# Fitting a minibinder to yeast lipoate-protein ligase A

A tyrosine sits at the heart of this site, on a target strand where the binder's helix and first strand both reach it. The target is the BPL/LPL catalytic domain of putative lipoate-protein ligase A from Saccharomyces cerevisiae.

Target sequence: GPDNCRLLFYINDRCAVIGKNQNLWQEVDLAKLKSKNFELLRRFSGGGTVLHDLGNVNYSYLTSREKFETKFFNKMIIKWLNSLNPELRLDLNERGDIIQDGFKISGSAYKIAGGKAYHHATMLLNADLEQFSGLLEPSLPNNMEWESSGVHSVKSKIKNVGIITPNQFIAVVSERFQKTFKVDG

Starting 70-residue binder: MTREEILAEAVEILRQSVRERGLVLLLQDPDSVLNVTARYVDSYGNSLAFTLRLRPNPDSPEPIIEAKIA

Computed backbone of the complex, before any changes:
């Protein structure tokens, strides 16, 4: 019914996701990706290359367009997690991203369609950052020159939240979500 | 809702997330598979754990999505 709020979590196995207009030969080391069992994906949206593994949780919060406020769900996550473990010290920036110690931990995208609103986001919890080393540094064959019209990534330092695992995050947020948003049938 | 109806809802939400975040499988190998573990909950008390296999689609830039209840 119209009062149903929905929450989906998903965890990708190891993958690199390049943006719509990026040149893969300039963004990733394909040999290293294969040797470390990373799949290579291209997304429909623009922007730079991101890496996922089992320590990165994607979540999608779905509600009605009328109830939707962009910052709402991340505020709830922050409240729930900080109340369980104040050492997390999670906070919200002006754009509605989740931050820890000044680092952006969650990136968001929003979609309104057909009377529904989606808040899609990622949460970097406990990625194997050593396995990411060198994957975004392309290797060019000898005696070759590159010509490229693609968009180059701006490489960012990534940081794990730590302290909680992806399974703990999913369990806590799921439990608190269902208690908070319960609709009697 | 049956478990299959819940799965259909959850897969639709994932499809919207994939489209909005733009996951299109540009696989180096037509035999490549991306494995995904997923969980759905809602405010009516429904919940479901399931897995997905995303595979290249030779006829489309959009991946083939195969979902299974865990």
């Amino acid at each position: 019914g119209p009062d149903n709020c929905r929450l989906l979590f998903y965890i990708n196995d190891r993958c690199a996701v390049i943006g719509k207009n990026q040149n893969l030969w300039q963004e990733v080391d394909l040999a290293k990706l294969k040797s470390k069992n990373f799949e290579l994906l291209r997304r429909f949206s623009g922007g730079g290359t991101v890496l996922h593994d089992l320590g990165n949780v994607n979540y999608s919060y779905l509600t009605s367009r009328e109830k939707f406020e962009t910052k709402f769900f991340n505020k709830m996550i922050i409240k729930w997690l900080n109340s369980l473990n104040p050492e997390l010290r999670l906070d919200l920036n002006e754009r509605g991203d989740i931050i820890q110690d000044g680092f952006k931990i969650s990136g968001s995208a929003y979609k309104i369609a057909g009377g529904k609103a989606y808040h899609h986001a990622t949460m970097l919890l406990n990625a194997d950052l050593e396995q990411f080393s060198g994957l975004l540094e392309p290797s060019l064959p000898n005696n070759m020159e590159w010509e490229s019209s693609g968009v180059h990534s701006v490489k960012s330092k990534i940081k794990n939240v730590g302290i909680i695992t992806p399974n703990q995050f999913i369990a806590v947020v799921s439990e608190r979500f269902q208690k908070t948003f319960k609709v009697d049938g | 809702m049956t478990r299959e109806e819940i799965l259909a809802e959850a897969v639709e939400i994932l499809r919207q997330s994939v489209r909005e975040r733009g996951l299109v499988l540009l696989l180096q190998d037509p035999d490549s598979v991306l494995n995904v573990t997923a969980r759905y909950v809602d405010s009516y008390g429904n919940s479901l754990a399931f897995t997905l296999r995303l595979r290249p689609n030779p006829d489309s830039p959009e991946p083939i999505i195969e979902a299974k209840i865990a």

That tyrosine is the target's Y10. The binder's first strand pairs with the strand carrying it, while a long binder loop follows target residues E39 to F44. Each trial applies a few swaps to the working design, the best variant so far. All structures and effects on binding here are computed by a model, and none is measured.

## The helix and its neighbouring loops

Trial 1. What happens with S17T, R21Y and S32R? The binder's S17 hydrogen-bonds to target Y10, its R21 rests on target H120, and its S32 bonds to target E39.

Prediction: Binding stays about the same, and the working design stands. T17 bonds to target H120 instead of Y10, Y21 adds backbone bonds to target R43 and F44, and R32 forms a salt bridge with target E39. These gains may simply offset lost contacts.

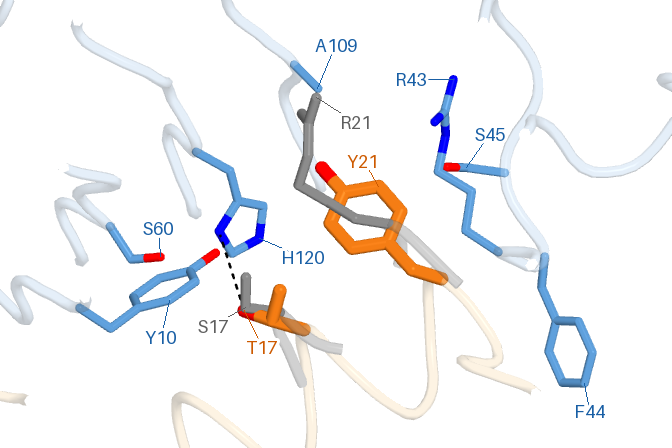
R21Y and S17T near target Y10, F44 and H120, with the old binder overlaid on the new pose, old side chains gray, new ones orange and target residues blue. In every panel, a dashed line is a polar contact in that particular model; only those that persist from model to model count as bonds in the text.

Trial 2. What about R21M, G22E and S43T? Beside R21 and its contact with target H120, binder G22 bonds to the backbone of target R43 and F44. Binder S43 hydrogen-bonds to target D3, N4, C5 and V183.

Prediction: There is little change, so nothing carries forward. M21 moves onto target Y10, E22 leans on target F44, and T43 adds target F177. Threonine retains the hydroxyl, which probably preserves the serine's bonds.

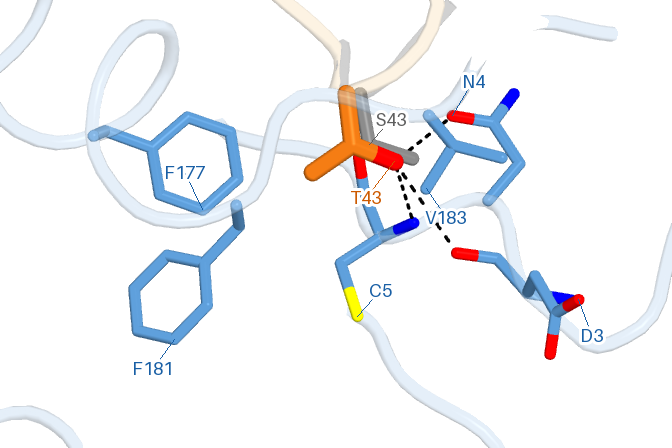
S43T among target D3, N4, C5, F177 and F181.

## The strand and the turn beyond it

Trial 3. How do L23I, S32R and R39D fare? Binder L23 lies against target V17 and L41, S32 bonds to target E39, and R39 pairs backbones with target F9 while touching I170.

Prediction: The swaps are predicted to diminish binding slightly and are dropped. I23 loses target V17, R32 again makes its salt bridge, and D39 sits against target F9 and I170. The lost packing could be responsible, as could a carboxylate on that oily patch.

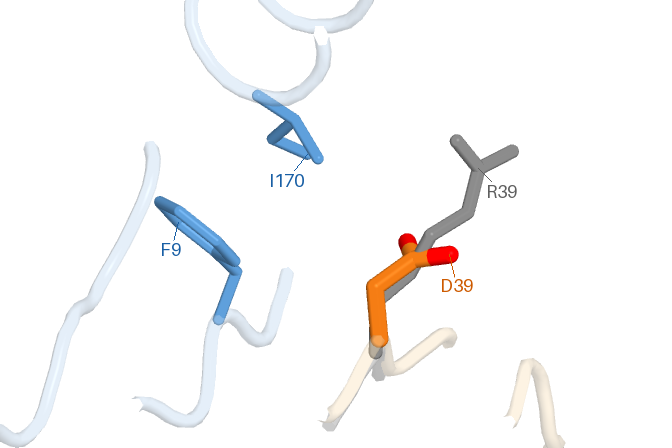
R39D beside target F9 and I170.

Trial 4. What follows from S17I, T37Y and S43N? Binder S17 bonds to target Y10, T37 pairs with the backbone of target I11, and S43 holds the turn against target N4 and C5.

Prediction: Binding holds roughly level, leaving the working design in place. I17 still touches target Y10 but cannot hydrogen-bond to it, Y37 reaches target L54, and N43 exchanges bonds to target N4 for one to the F181 backbone. The hydrogen bond to Y10 appears dispensable in this combination.

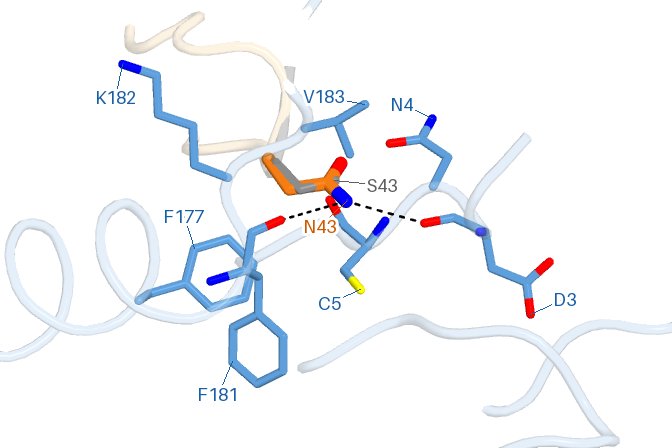
S43N with target D3, C5, F181 and V183.

Trial 5. And if S43N comes with S17Q and V24Y? The binder's serines again start on target N4 and Y10, while its V24 pairs with target R42 and touches F44.

Prediction: This set is predicted to diminish binding and is set aside. N43 behaves as before, but Q17 leaves target Y10 and H120 for Y118, and Y24 loses its backbone bond and only grazes the target. Since trial 4 accommodates N43, the other two swaps are the likelier causes.

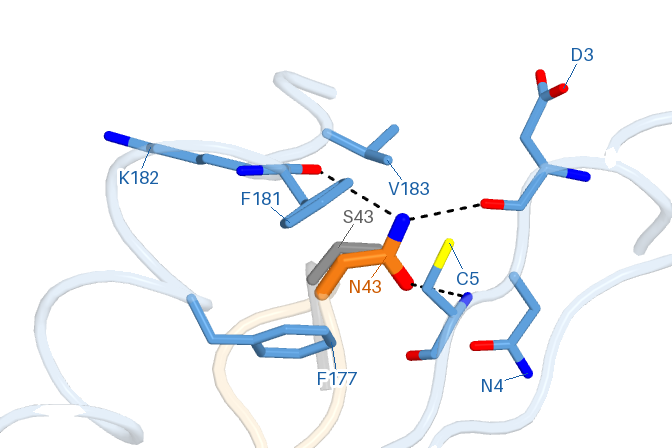
S43N near target N4, F177 and F181.

Trial 6. What do R21K and L25P do? Binder R21 contacts target H120, and binder L25 contacts target L41.

Prediction: Binding is essentially unchanged, and neither swap is kept. K21 reaches target S108 and A109, while P25 stays on target L41. Position 21 seems able to find different partners with little consequence.

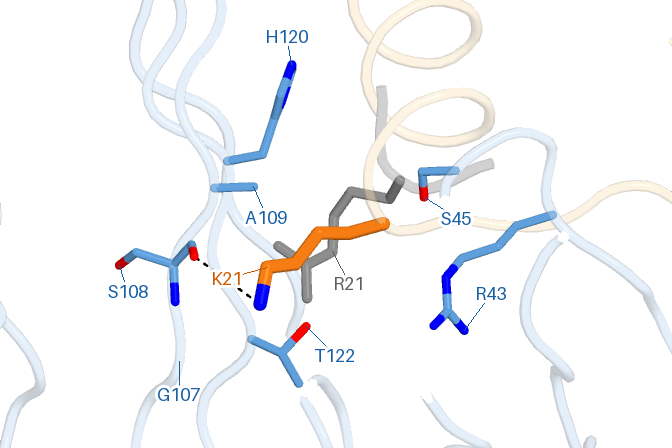
R21K near target S108, A109 and H120.

Trial 7. Where do R21Q, R39F and Y40F lead? The outgoing binder side chains rest on target H120, I170 and R6, respectively.

Prediction: Together they are predicted to boost binding, and all three enter the working design. Q21 and F40 keep the same partners, while F39 retains its backbone pairing and spreads across target F9, I170 and S174. An uncharged ring plausibly suits this largely nonpolar patch, though no variant isolates its contribution.

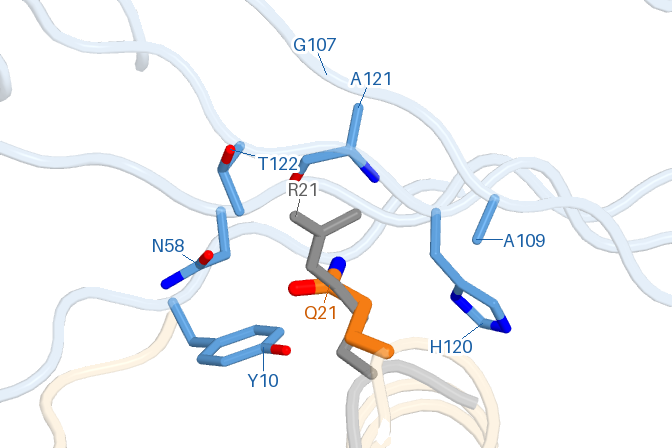
R21Q near target Y10, A109 and H120.

Trial 8. What comes of L27H, L34W and F39W? Binder L27 skims target L40, L34 sits on target N12, D13 and C15, and F39 covers target F9, I170 and S174.

Prediction: Binding is predicted to diminish, so the working design stays. H27 remains peripheral, W34 adds a bond to target N12 and contact with E39, and W39 trades target S174 for I11. Binder S17 also loses target Y10, suggesting that the bulky rings shift the overall fit.

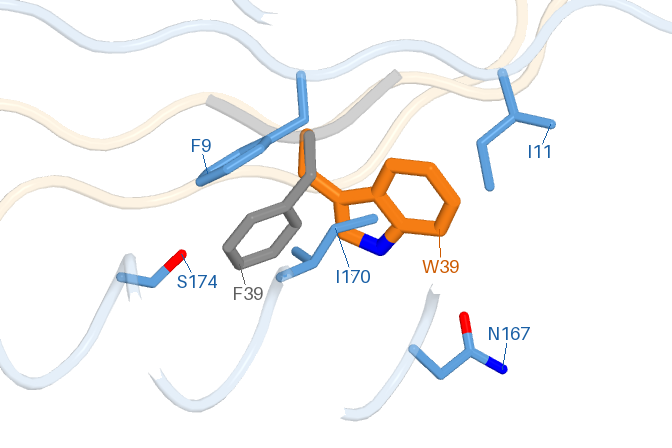
F39W among target F9, I11, I170 and S174.

## The long loop and the central strand

Trial 9. How about V24S and L25F? Binder V24 pairs with the backbone of target R42, and L25 leans on target L41.

Prediction: The pair is predicted to boost binding slightly and is carried forward. S24 keeps the backbone bond, F25 spans target E39 and L41, and neighbouring binder L26 gains target I18 and L40. The loop may settle more snugly.

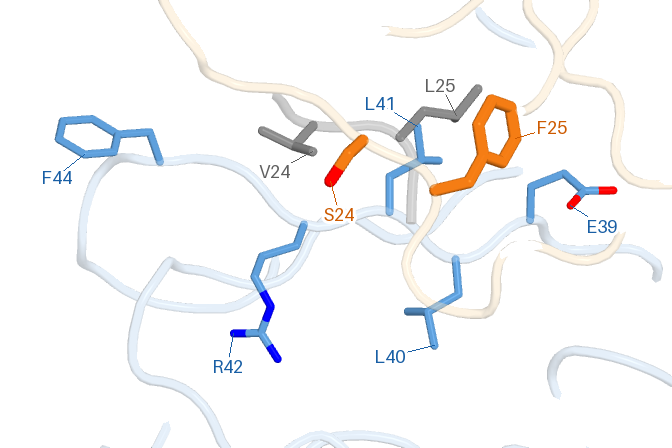
V24S and L25F along target E39, L41 and R42.

Trial 10. What is the effect of L26V and T37R? Binder L26 nestles among target I18, L24, L40, L41 and R42, while T37 pairs with target I11.

Prediction: These swaps are predicted to diminish binding and are not adopted. Both keep their backbone bonds, but the shorter V26 loses target L24, and R37 gains no partner. Reduced packing or the added charge might explain the result.

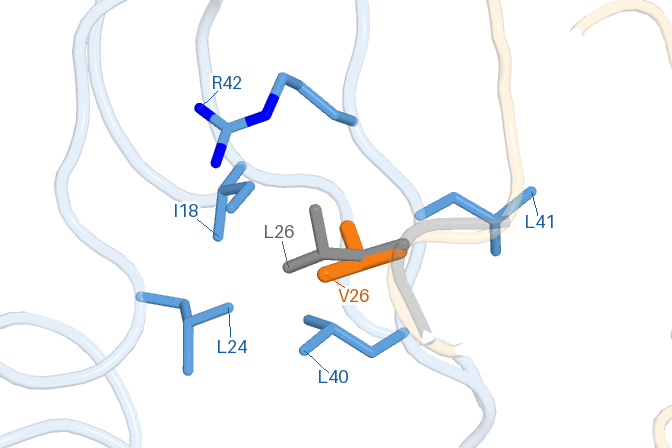
L26V beside target I18, L24 and L40.

## Across the helix, loop and strand

Trial 11. What do I13E, A38W and S43F bring? Binder I13 lies on target R6, L8 and L62, A38 faces target Y10, and S43 bonds to target N4, C5 and V183.

Prediction: The trio is predicted to diminish binding sharply and is discarded. The model cannot place the binder reliably, so the new contacts are unknown. A charge among leucines, crowding at target Y10 and loss of the turn's hydroxyl are all plausible causes.

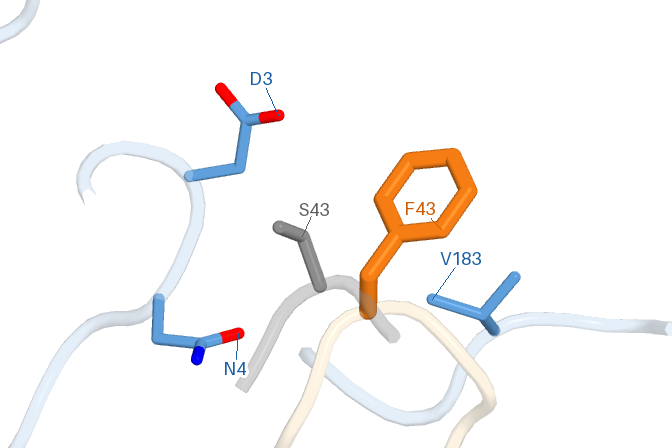
S43F near target D3, N4 and V183, with the old binder overlaid on the new pose.

Trial 12. How does L26V fare alongside L14Y and L27S? Binder L14 touches target L8 and Y10, L26 occupies the patch around target I18 and L40, and L27 also meets L40.

Prediction: This combination is predicted to boost binding and becomes the working design. Y14 keeps the same partners, V26 holds only target L40 and L41, and S27 scarcely reaches L40. The contacts do not explain the gain. Given trial 10, the result with L26V evidently depends on the accompanying swaps.

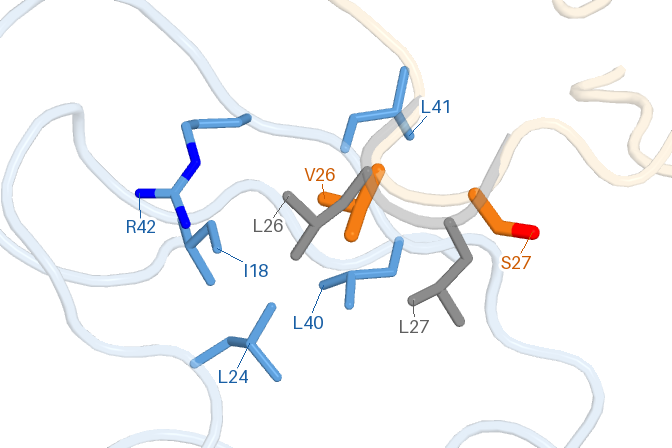
L26V and L27S near target I18, L40 and L41.

Trial 13. What changes with V26F and Y44F? Binder V26 touches target L40 and L41, while Y44 bonds to the backbone of target G1 and rests on N4 and V183.

Prediction: Binding hardly moves, and the working design is retained. F26 exchanges target L41 for L24. The binder's F44 keeps its neighbours without the hydrogen bond, suggesting that this hydroxyl matters little.

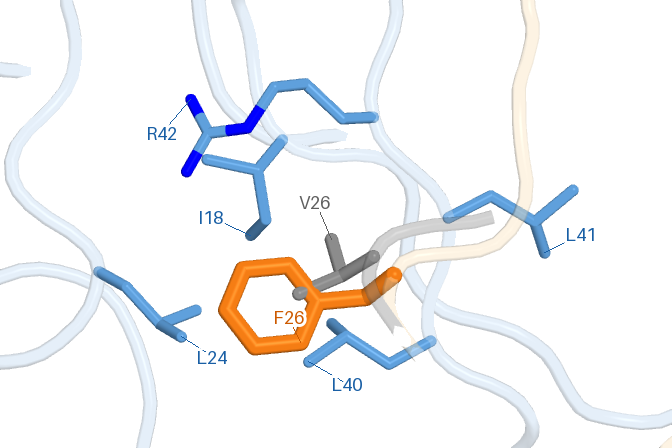
V26F beside target L24, L40 and L41.

Trial 14. What results from G22L, S24Q and V41L? Binder G22 brushes target R42 to F44, S24 pairs with target R42, and V41 fits among target L7, S174, F177 and Q178.

Prediction: The swaps are predicted to diminish binding and are left out. L22 meets target F44, Q24 keeps its backbone bond, and binder L41 adds target F9. Meanwhile, binder F39 loses its packing against target F9, I170 and S174, perhaps displaced by the longer leucine.

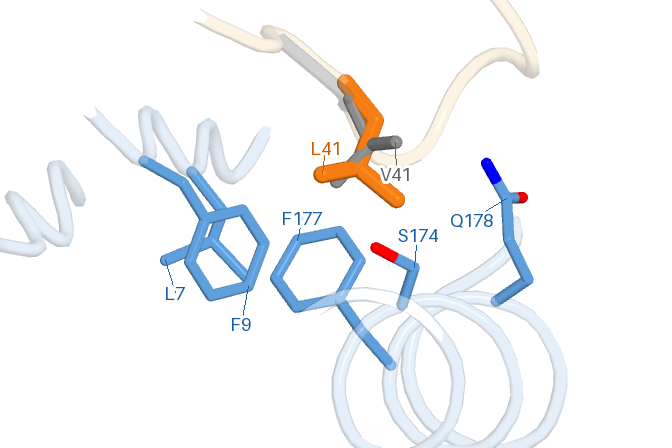
V41L among target L7, F9, S174, F177 and Q178.

## The whole interface

The best design comes from trial 12 and carries L14Y, R21Q, V24S, L25F, L26V, L27S, R39F and Y40F. It is predicted to bind far better than the start, with a confidently modelled interface.

Final sequence: MTREEILAEAVEIYRQSVREQGLSFVSQDPDSVLNVTAFFVDSYGNSLAFTLRLRPNPDSPEPIIEAKIA

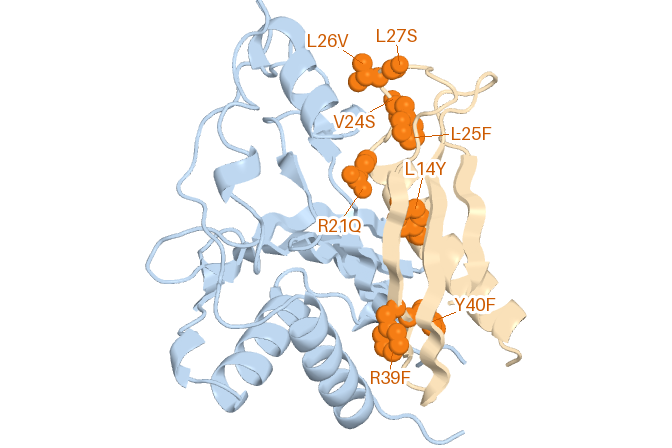
The final complex, with the target pale blue, the binder pale orange and side chains that differ from the start shown as orange spheres.

The predictions favor a binder anchored by backbone pairing through strand positions 35, 37, 39 and 41 and loop positions 24 and 26. On the strand, they favor phenylalanine at 39 against target F9 and I170, compact valine at 41, and alanine at 38 facing target Y10. Binder I13 and Y14 cover target L8, hydrophobic side chains at 23, 25 and 26 cover target L41, and a small polar residue suits the turn at 43.

Because the swaps come in groups, the cautions are tentative. The predictions lean against acidic residues at binder positions 13 and 39, extra bulk at 24, 34, 38 and 41, tryptophan at 39, and a ring at 43. They favor side chains that cover the target's nonpolar patches while leaving their neighbours and the paired backbones in place.